The target is a glyoxalase-like domain protein from Sphingomonadaceae.

Target sequence: MLDYSKVFHTGVLVPDLDEAMAFYARTLGLKFAEPFTLEAFPVWTPEAGLKTITNRFTISCEGPVRLELQQGEAGSFFDAAASRGDHVGLWVDEVAGTVDDLTAQGWSVIAAGAAPEERWGPFAYVRPAGGGMVVELASSMLRPAFERWWQGGPLTLD

Starting nanobody, numbered sequentially along the chain: QVQLQESGGGLVQPGGSLTLSCAASGYSSDINGMGWFRQAPGKENEGVAAILRRTGRTTYADSVKGRFTISRDNAKDTVYLRMNSLKPEDTAIYYCASAFGFGLGQGLLAYWGQGTQVTVSS

Predicted starting complex, target first:
């Protein structure tokens, strides 16, 4: 069962990360972690299968709920023009198990870090099949790396 | 906590063979990718081979295709790199990685082993 108390961010796709960071710093007083570039980043969607993209992203430093900004390649799931990936993100202990529970109850996977036969990977974007809020399920094994990152350290697992 | 232990490195003559092993513990269902990366003196880290534990799907750097084979033994939580037809340019520290994704690219979020030295010299 999804534990909504584990929400840690809202995510917004943006066409230009540096401009968005400056905008939200000025208008909302937000401070952002050092932007991180994911090169050759695997993303699966039902329409395209598994593809690799470059994705550049950041997250606001102060909690409890943070703002995540992502700049993805044109044409990818993370392309801001498509508006598919704006989302609420939450920590889950097991991505695949949570996806199993939700899909049995009428949710669909719209993007993930790996294909279904590989059990989705470290994240999955899900939405009710009839429409509704996009939720990102993020593996809680990533949480210590994110905590170091938004506190001024590097985004690393070690 | 994922822990990785590499073994099997050593000194070998050109044309020789070695098999590297990486024993892993602390997996979760969210971690499926494993692979080998290497760093030669004065060079950047490069991906060598990767495997997805669930399906056995593999990928290889062009420089090692046909010579190296990655495989897995899921009963032992171990991944192997069989290296045949070794060349002096294969000399490097070889690192095992356990990754949340699949691929040989930079920017991979992974747990890393300590590394094992492979030296190919005439």
């Amino acid at each position: 069962m999804l534990d909504y108390s584990k929400v840690f961010h809202t995510g917004v796709l943006v066409p230009d990360l540096d401009e968005a960071m400056a905008f939200y710093a000025r208008t909302l007083g937000l401070k952002f972690a050092e932007p991180f570039t994911l090169e050759a980043f695997p993303v699966w969607t039902p329409e395209a299968g598994l593809k690799t993209i470059t994705n550049r992203f950041t997250i606001s430093c102060e909690g409890p709920v943070r703002l995540e900004l992502q700049q993805g390649e044109a044409g990818s799931f993370f392309d801001a023009a498509a508006s598919r990936g704006d989302h609420v993100g939450l920590w889950v202990d097991e991505v695949a198990g949570t996806v199993d529970d939700l899909t049995a109850q009428g949710w669909s996977v719209i993007a993930a870090g790996a294909a279904p036969e590989e059990r989705w990977g470290p994240f999955a974007y899900v939405r009710p099949a009839g429409g509704g809020m996009v939720v990102e399920l993020a593996s809680s094994m990533l949480r210590p790396a994110f905590e170091r990152w938004w506190q001024g350290g590097p985004l690393t697992l070690d | 906590q994922v822990q990785l232990q590499e073994s099997g490195g050593g000194l070998v003559q050109p044309g020789g063979s070695l098999t590297l092993s990486c024993a892993a513990s602390g997996y979760s269902s969210d971690i499926n990718g494993m692979g080998w990366f290497r760093q030669a003196p004065g060079k950047e880290n490069e991906g060598v081979a990767a495997i997805l534990r669930r399906t056995g799907r593999t990928t290889y750097a062009d420089s090692v295709k046909g010579r190296f084979t990655i495989s897995r033994d899921n009963a032992k939580d171990t991944v192997y790199l069989r290296m045949n037809s070794l060349k002096p340019e294969d000399t490097a520290i070889y690192y095992c990685a356990s990754a949340f994704g699949f691929g040989l690219g930079q920017g991979l979020l992974a747990y890393w082993g300590q590394g094992t030295q492979v030296t190919v010299s005439s």

All structures and changes in binding described here are computed predictions, not experimental observations.

## Candidate 1: positions 100 and 109

Two changes were made in CDR3, F to P at position 100 and L to F at position 109. The candidate scored far below the starting design, the initial reference. The binder's F100 had rested against target P122, M141, L142 and L157, and its L109 against L155 and L157. The variant could not be placed reliably. Proline is smaller and constrains the backbone, so it may have disrupted this hydrophobic contact.

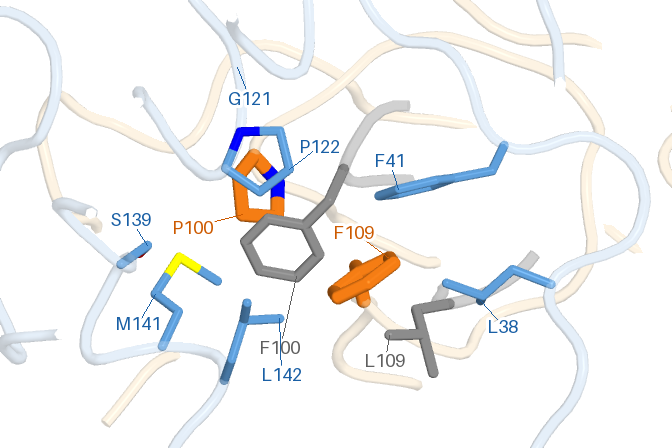
F100P and L109F near target P122, M141 and L142, with old side chains gray, new ones orange and target residues blue. The close-ups each come from a single predicted structure, whose polar contacts are dashed; a bond that most other predictions lack is treated as absent in the text.

## Candidate 2: positions 106 and 109

Q to N at position 106 was paired with L to F at position 109, both in CDR3. Predicted affinity decreased. Q106 had only grazed target E39, while L109 had covered two target leucines. The new binding arrangement was uncertain, so contacts could not explain the drop.

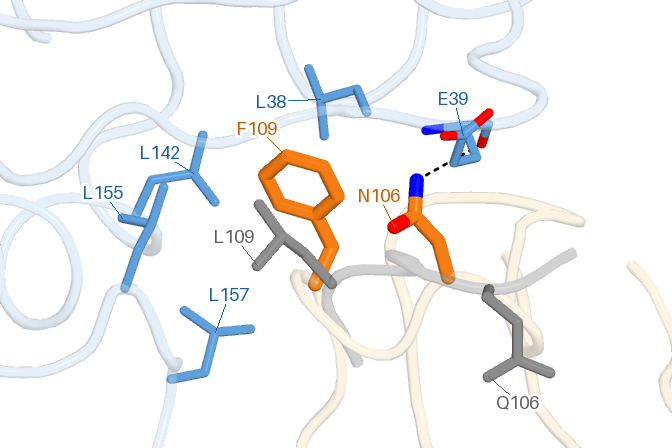
Q106N and L109F near target E39, L155 and L157.

## Candidate 3: positions 101 and 106

This CDR3 candidate combined G to F at position 101 with Q to N at position 106. Predicted binding was stronger, and both changes entered the reference. Glycine had only brushed target P42, whereas the new ring lay against F41, P122 and F123. N106 made no consistent contact. Covering that aromatic and proline surface was the likelier source of the gain, though neither change was tested alone.

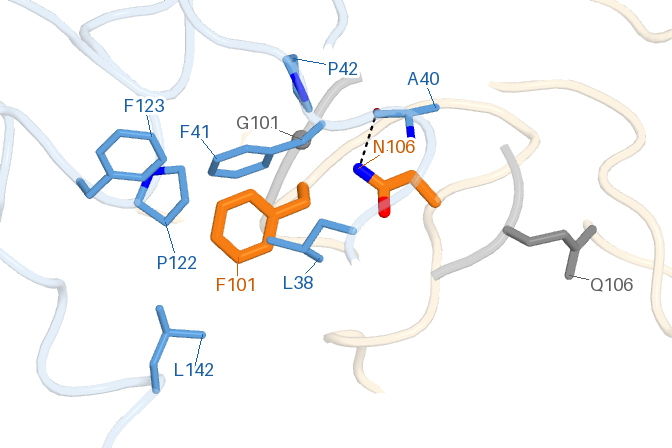
G101F and Q106N near target F41, P42, P122 and F123.

## Candidate 4: positions 101 and 106

The same positions changed again, F to W at 101 and N to L at 106. The modelled interface deteriorated. Tryptophan kept the phenylalanine's partners and added target P42, while L106, like the asparagine, found no lasting partner. The contacts did not account for the loss, but touching more of the target was evidently not enough.

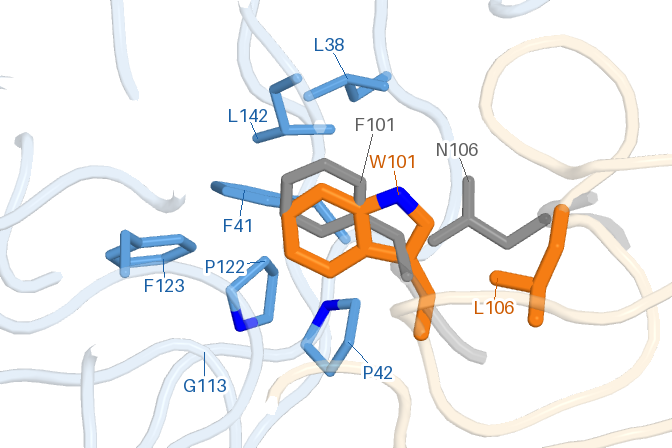
F101W and N106L near target F41, P42, P122 and F123.

## Candidate 5: positions 109 and 111

Late in CDR3, L to G at position 109 accompanied Y to Q at position 111. Predicted affinity decreased sharply. L109 had leaned on target L155, and Y111 on M141 and L157. No dependable complex emerged, plausibly because glycine has no side chain and polar glutamine is a poor substitute for a ring on this greasy surface.

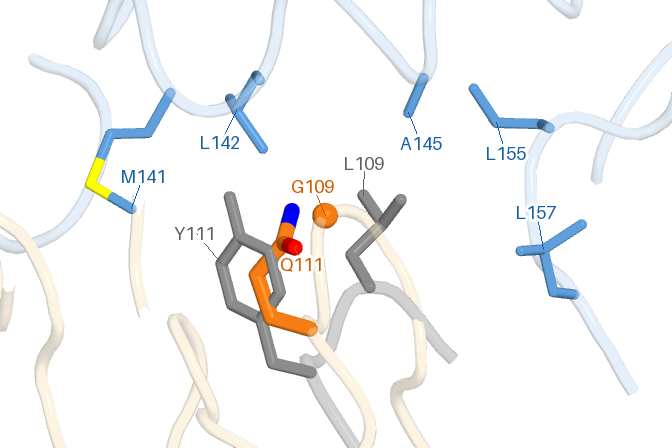
L109G and Y111Q near target M141, L155 and L157.

## Candidate 6: positions 32 and 109

N to P at position 32, in CDR1, came with L to F at position 109. Predicted affinity increased, and this became the reference. N32 had only skimmed target A114, E118 and G121, but proline settled against A114 and G121, small residues that a compact ring can approach closely. F109 kept the contact with target L155 and reached L38 and L142. Either change may have helped. F109 had appeared in two weaker candidates, so its value may depend on the accompanying residues.

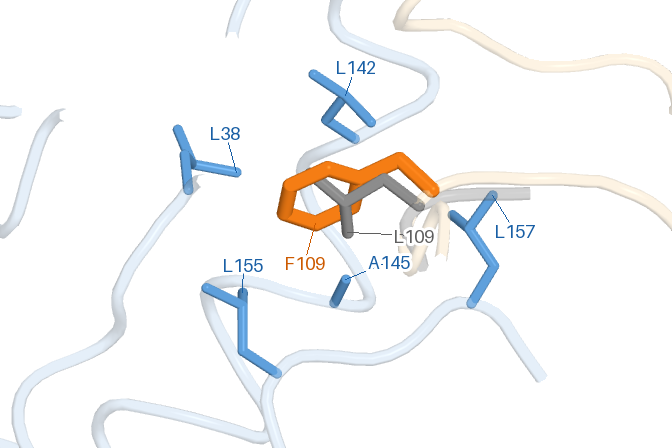
L109F near target L38, L142 and L155.

## Candidate 7: positions 30 and 54

The changes were D to E at position 30 in CDR1 and R to H at position 54 in CDR2. Predicted binding was much weaker. E30 preserved the hydrogen bonds to target S139 and the V95 backbone, but also pressed against E94, a like charge. H54 kept the backbone hydrogen bond to target E118 and removed a positive charge from beside R119. Elsewhere, binder P32 lost target G121 and binder Y111 lost M141. The longer acid may have nudged the binder out of place, though these shifts did not clearly explain so large a drop.

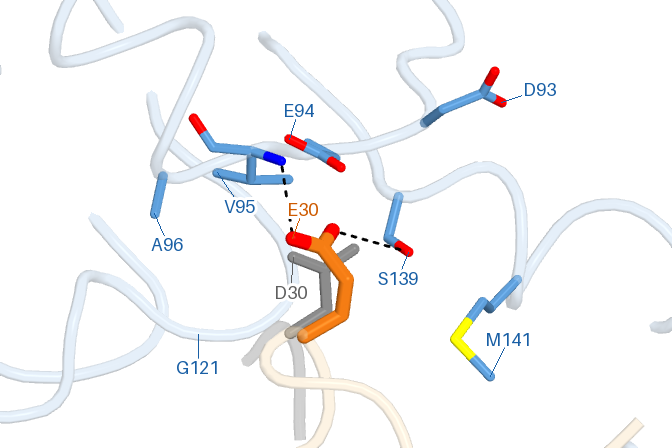
D30E near target E94, V95, S139 and M141.

## Candidate 8: positions 30 and 100

D to N at position 30 was combined with F to W at position 100. The candidate scored far below the reference, and its placement was unreliable. D30 had hydrogen-bonded to target S139 and the V95 backbone, and F100 had sat among P122, M141, L142 and L157. Asparagine trades an accepting oxygen for a donor group, and tryptophan needs more room, so either could have spoiled a close fit.

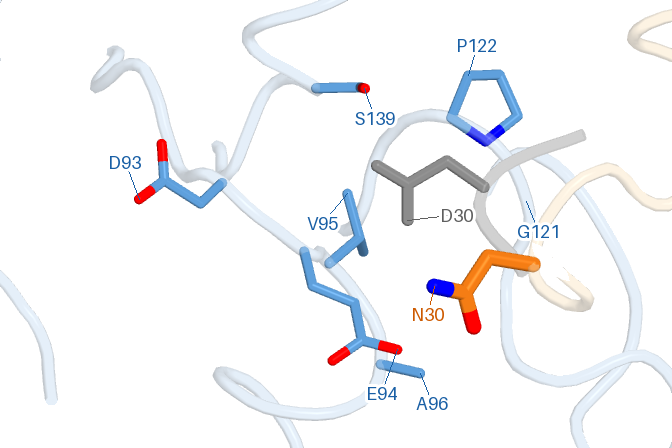
D30N, laid onto the reference's pose, near target V95 and S139.

## Candidate 9: positions 105 and 108

Within CDR3, G to K at position 105 was joined by L to G at position 108. The modelled interface improved, and both changes were carried forward. K105 lay against target A40, where glycine had made no stable contact, and no salt bridge appeared. G108 gave up the leucine's contact with target F36 and only brushed T156 and L157. Binder F109 now touched F36 instead of L142, and binder N106 hydrogen-bonded to the A40 backbone. Moving the flexible glycine may have let the loop settle differently.

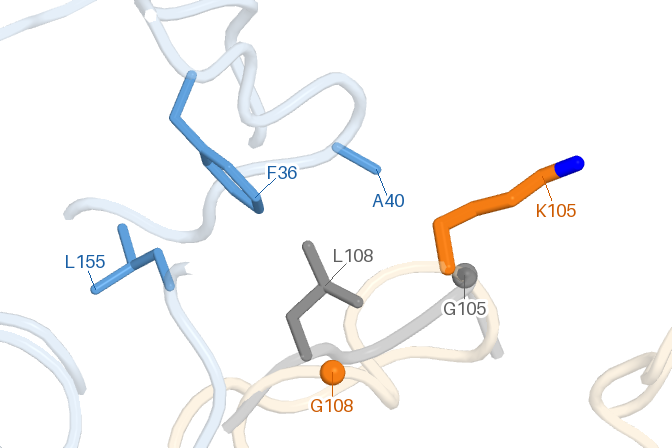
G105K and L108G near target F36, A40 and L155.

## Candidate 10: positions 102 and 110

Next came F to T at position 102 and A to N at position 110, both in CDR3. Predicted binding was weaker. Before and after, these positions only grazed target P42 and L157, respectively. Binder F109 regained target L142, but N106 lost its hydrogen bond to the A40 backbone, suggesting an indirect effect on loop shape.

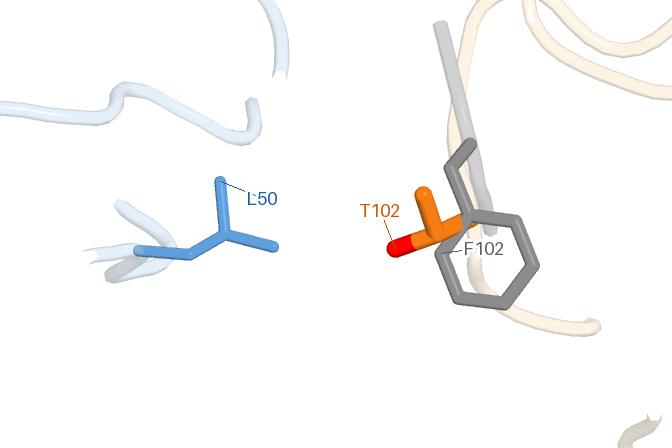
F102T near target L50.

## Candidate 11: positions 109 and 111

F to R at position 109 went with Y to L at position 111. The modelled interface deteriorated badly. Of the target's F36, L38 and L155, arginine held only F36. L111 formed a backbone hydrogen bond with target L157 but lost the tyrosine's snug contact with it and with M141. Binder P32 also left A114 and G121. A charged residue and a smaller one probably covered this nonpolar surface poorly.

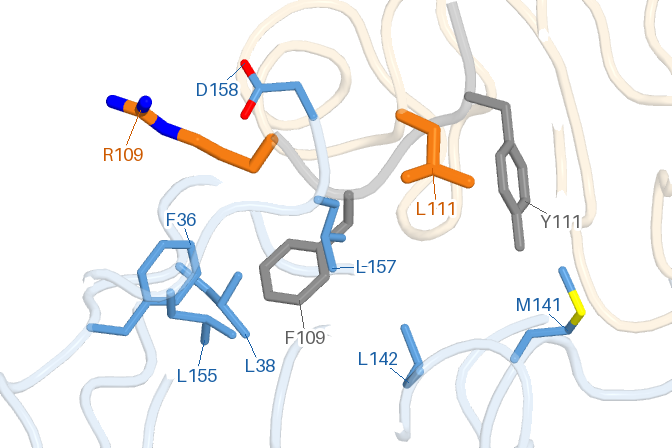
F109R and Y111L near target F36, L38, M141, L155 and L157.

## Candidate 12: positions 29 and 32

CDR1 received S to T at position 29 and P to D at position 32. Predicted affinity fell steeply. Position 29 stayed peripheral, while D32 lost the proline's contacts with target A114 and G121. Binder R57 gained a salt bridge to target E118, but R54 lost its hold on that residue. An acid so near E118 may have been repelled, unsettling neighbouring CDR2.

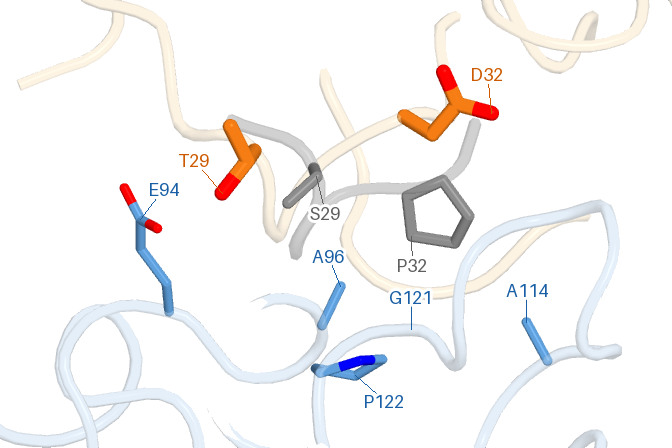
S29T and P32D near target E94, A114 and G121.

## Candidate 13: positions 102 and 109

This pair was F to Y at position 102 and F to S at position 109. Predicted binding weakened greatly. Y102 was as marginal at target P42 as the phenylalanine had been. S109 lost the ring's grip on F36, L38 and L155, and binder P32 slipped off A114 and G121. The small, polar serine was the likelier cause.

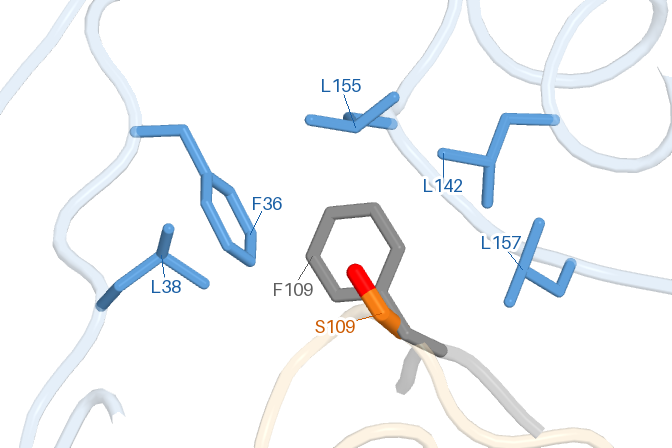
F109S near target F36, L38 and L155.

## Candidate 14: positions 29 and 101

S to N at position 29 was tried with F to Q at position 101. The result scored below the reference. N29 made only glancing contact with target E94. Q101 retained target F41 and P42 but lost L38, P122 and F123, and binder I31 and P32 lost their contacts too. A polar amide probably suited this hydrophobic patch less well than a ring.

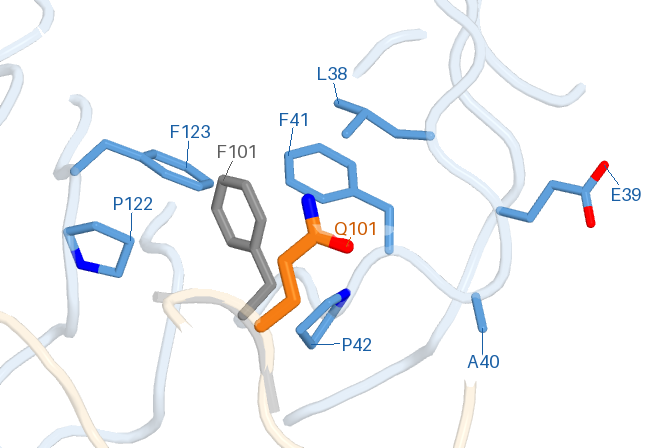
F101Q near target L38, F41, P42, P122 and F123.

## Candidate 15: positions 101 and 109

F to L was introduced at both position 101 and position 109. Predicted affinity was essentially unchanged, and the reference stayed. L101 touched only target F41 and P42, and L109 lay on L142 and L155. Binder I31 and P32 lost their contacts, while S29 gained a hydrogen bond to target E94. L101 had the same partners as Q101, hinting that nonpolar character mattered more than reach.

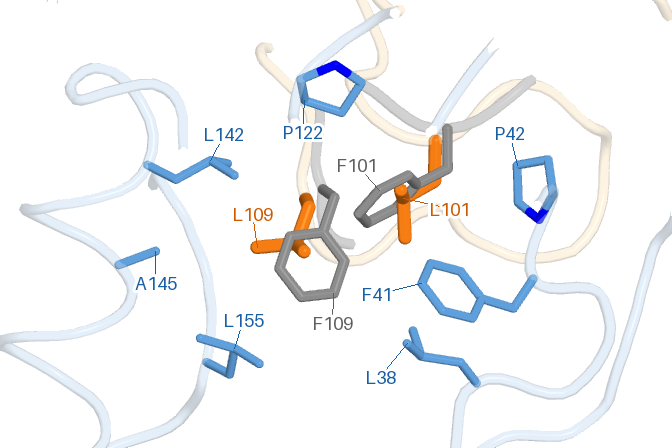
F101L and F109L near target L38, F41, P42, L142 and L155.

## Candidate 16: positions 32 and 105

P to N at position 32 restored the starting residue, alongside K to R at position 105. Predicted affinity decreased substantially. N32 hydrogen-bonded to target E118 instead of resting on A114 and G121, while R105 stayed against A40. Binder T55 lost target E117, and F101 lost L38. Since the lysine's charge and contact were conserved, removing the rigid proline seemed the likelier cause.

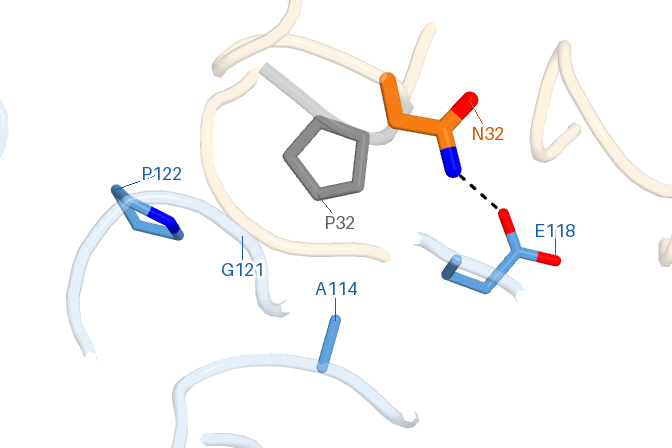
P32N near target A114, E118 and G121.

## Candidate 17: positions 101 and 102

Adjacent residues changed, F to L at position 101 and F to I at position 102. The modelled interface deteriorated. L101 again reached only target F41 and P42, and I102 drew closer to P42 than the phenylalanine had. Binder P32 lost target A114. Leucine had been tolerated in candidate 15, so suspicion fell on I102 or on the combination.

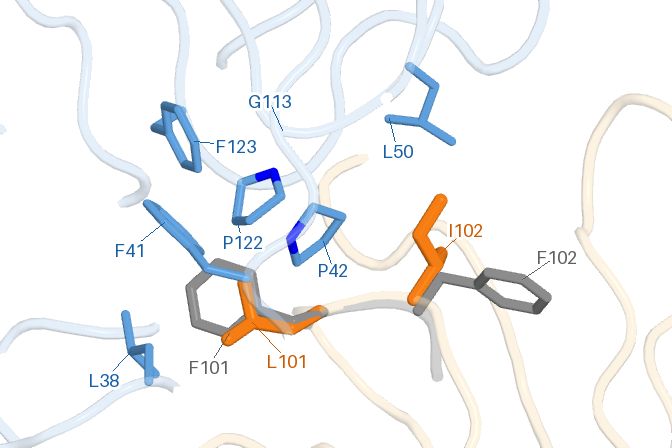
F101L and F102I near target F41, P42, P122 and F123.

## Candidate 18: positions 32 and 57

P to K at position 32 was paired with R to Y at position 57 in CDR2. The candidate scored far below the reference, with no trustworthy binding arrangement. R57 had merely skimmed target L50, whereas P32 had fitted against A114 and G121. A long, charged lysine may have been hard to accommodate there.

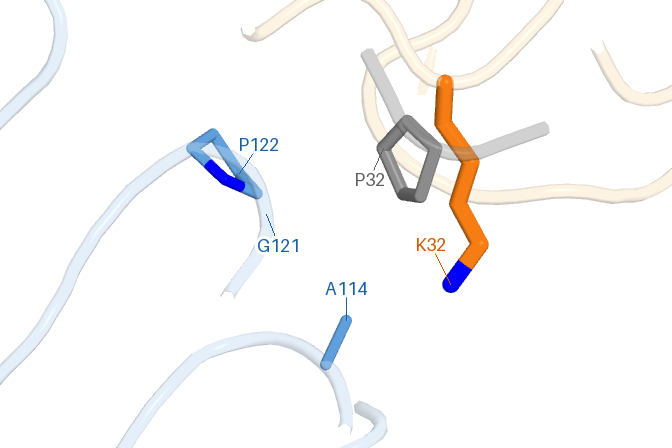
P32K near target A114, G121 and P122.

## The best design and what the target favors

Candidate 9 was the best overall, with a confidently modelled interface and far stronger predicted binding than the start. It carried P32, F101, K105, N106, G108 and F109 as new residues.

Final sequence: QVQLQESGGGLVQPGGSLTLSCAASGYSSDIPGMGWFRQAPGKENEGVAAILRRTGRTTYADSVKGRFTISRDNAKDTVYLRMNSLKPEDTAIYYCASAFFFGLKNGGFAYWGQGTQVTVSS

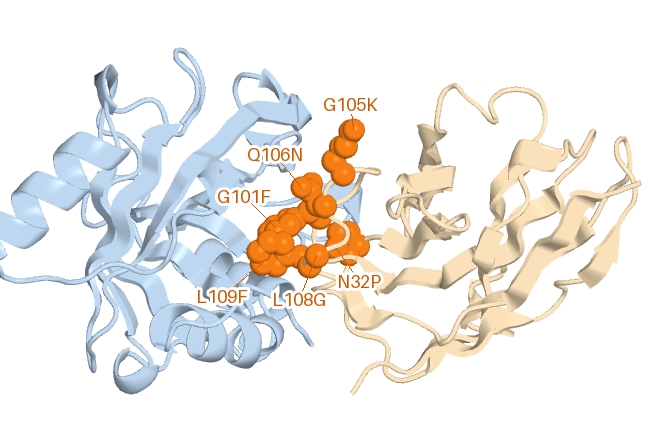
The whole final complex, with the target pale blue, the binder pale orange and side chains that differ from the start as orange spheres.

The predictions favor a largely hydrophobic CDR3, with binder F100 and Y111 against the target's M141 and L157, F101 on the patch around F41, P122 and F123, and F109 on F36, L38 and L155. Leucines at 101 and 109 together did about as well. K105 and N106 met target A40, with a glycine close by at 108.

In CDR1, they favor aspartate at 30, hydrogen-bonding to target S139 and the V95 backbone, and compact proline at 32 against A114 and G121. Binder S28 and I31 added contact with M141, while L52, R54 and T55 in CDR2 gathered around target E118.

Because changes came in pairs, individual preferences remain inferences. The predictions argue against polar or charged residues at 32, 101 and 109, against replacing D30, F100 or Y111, and against assuming that a bigger side chain or an extra hydrogen bond will help.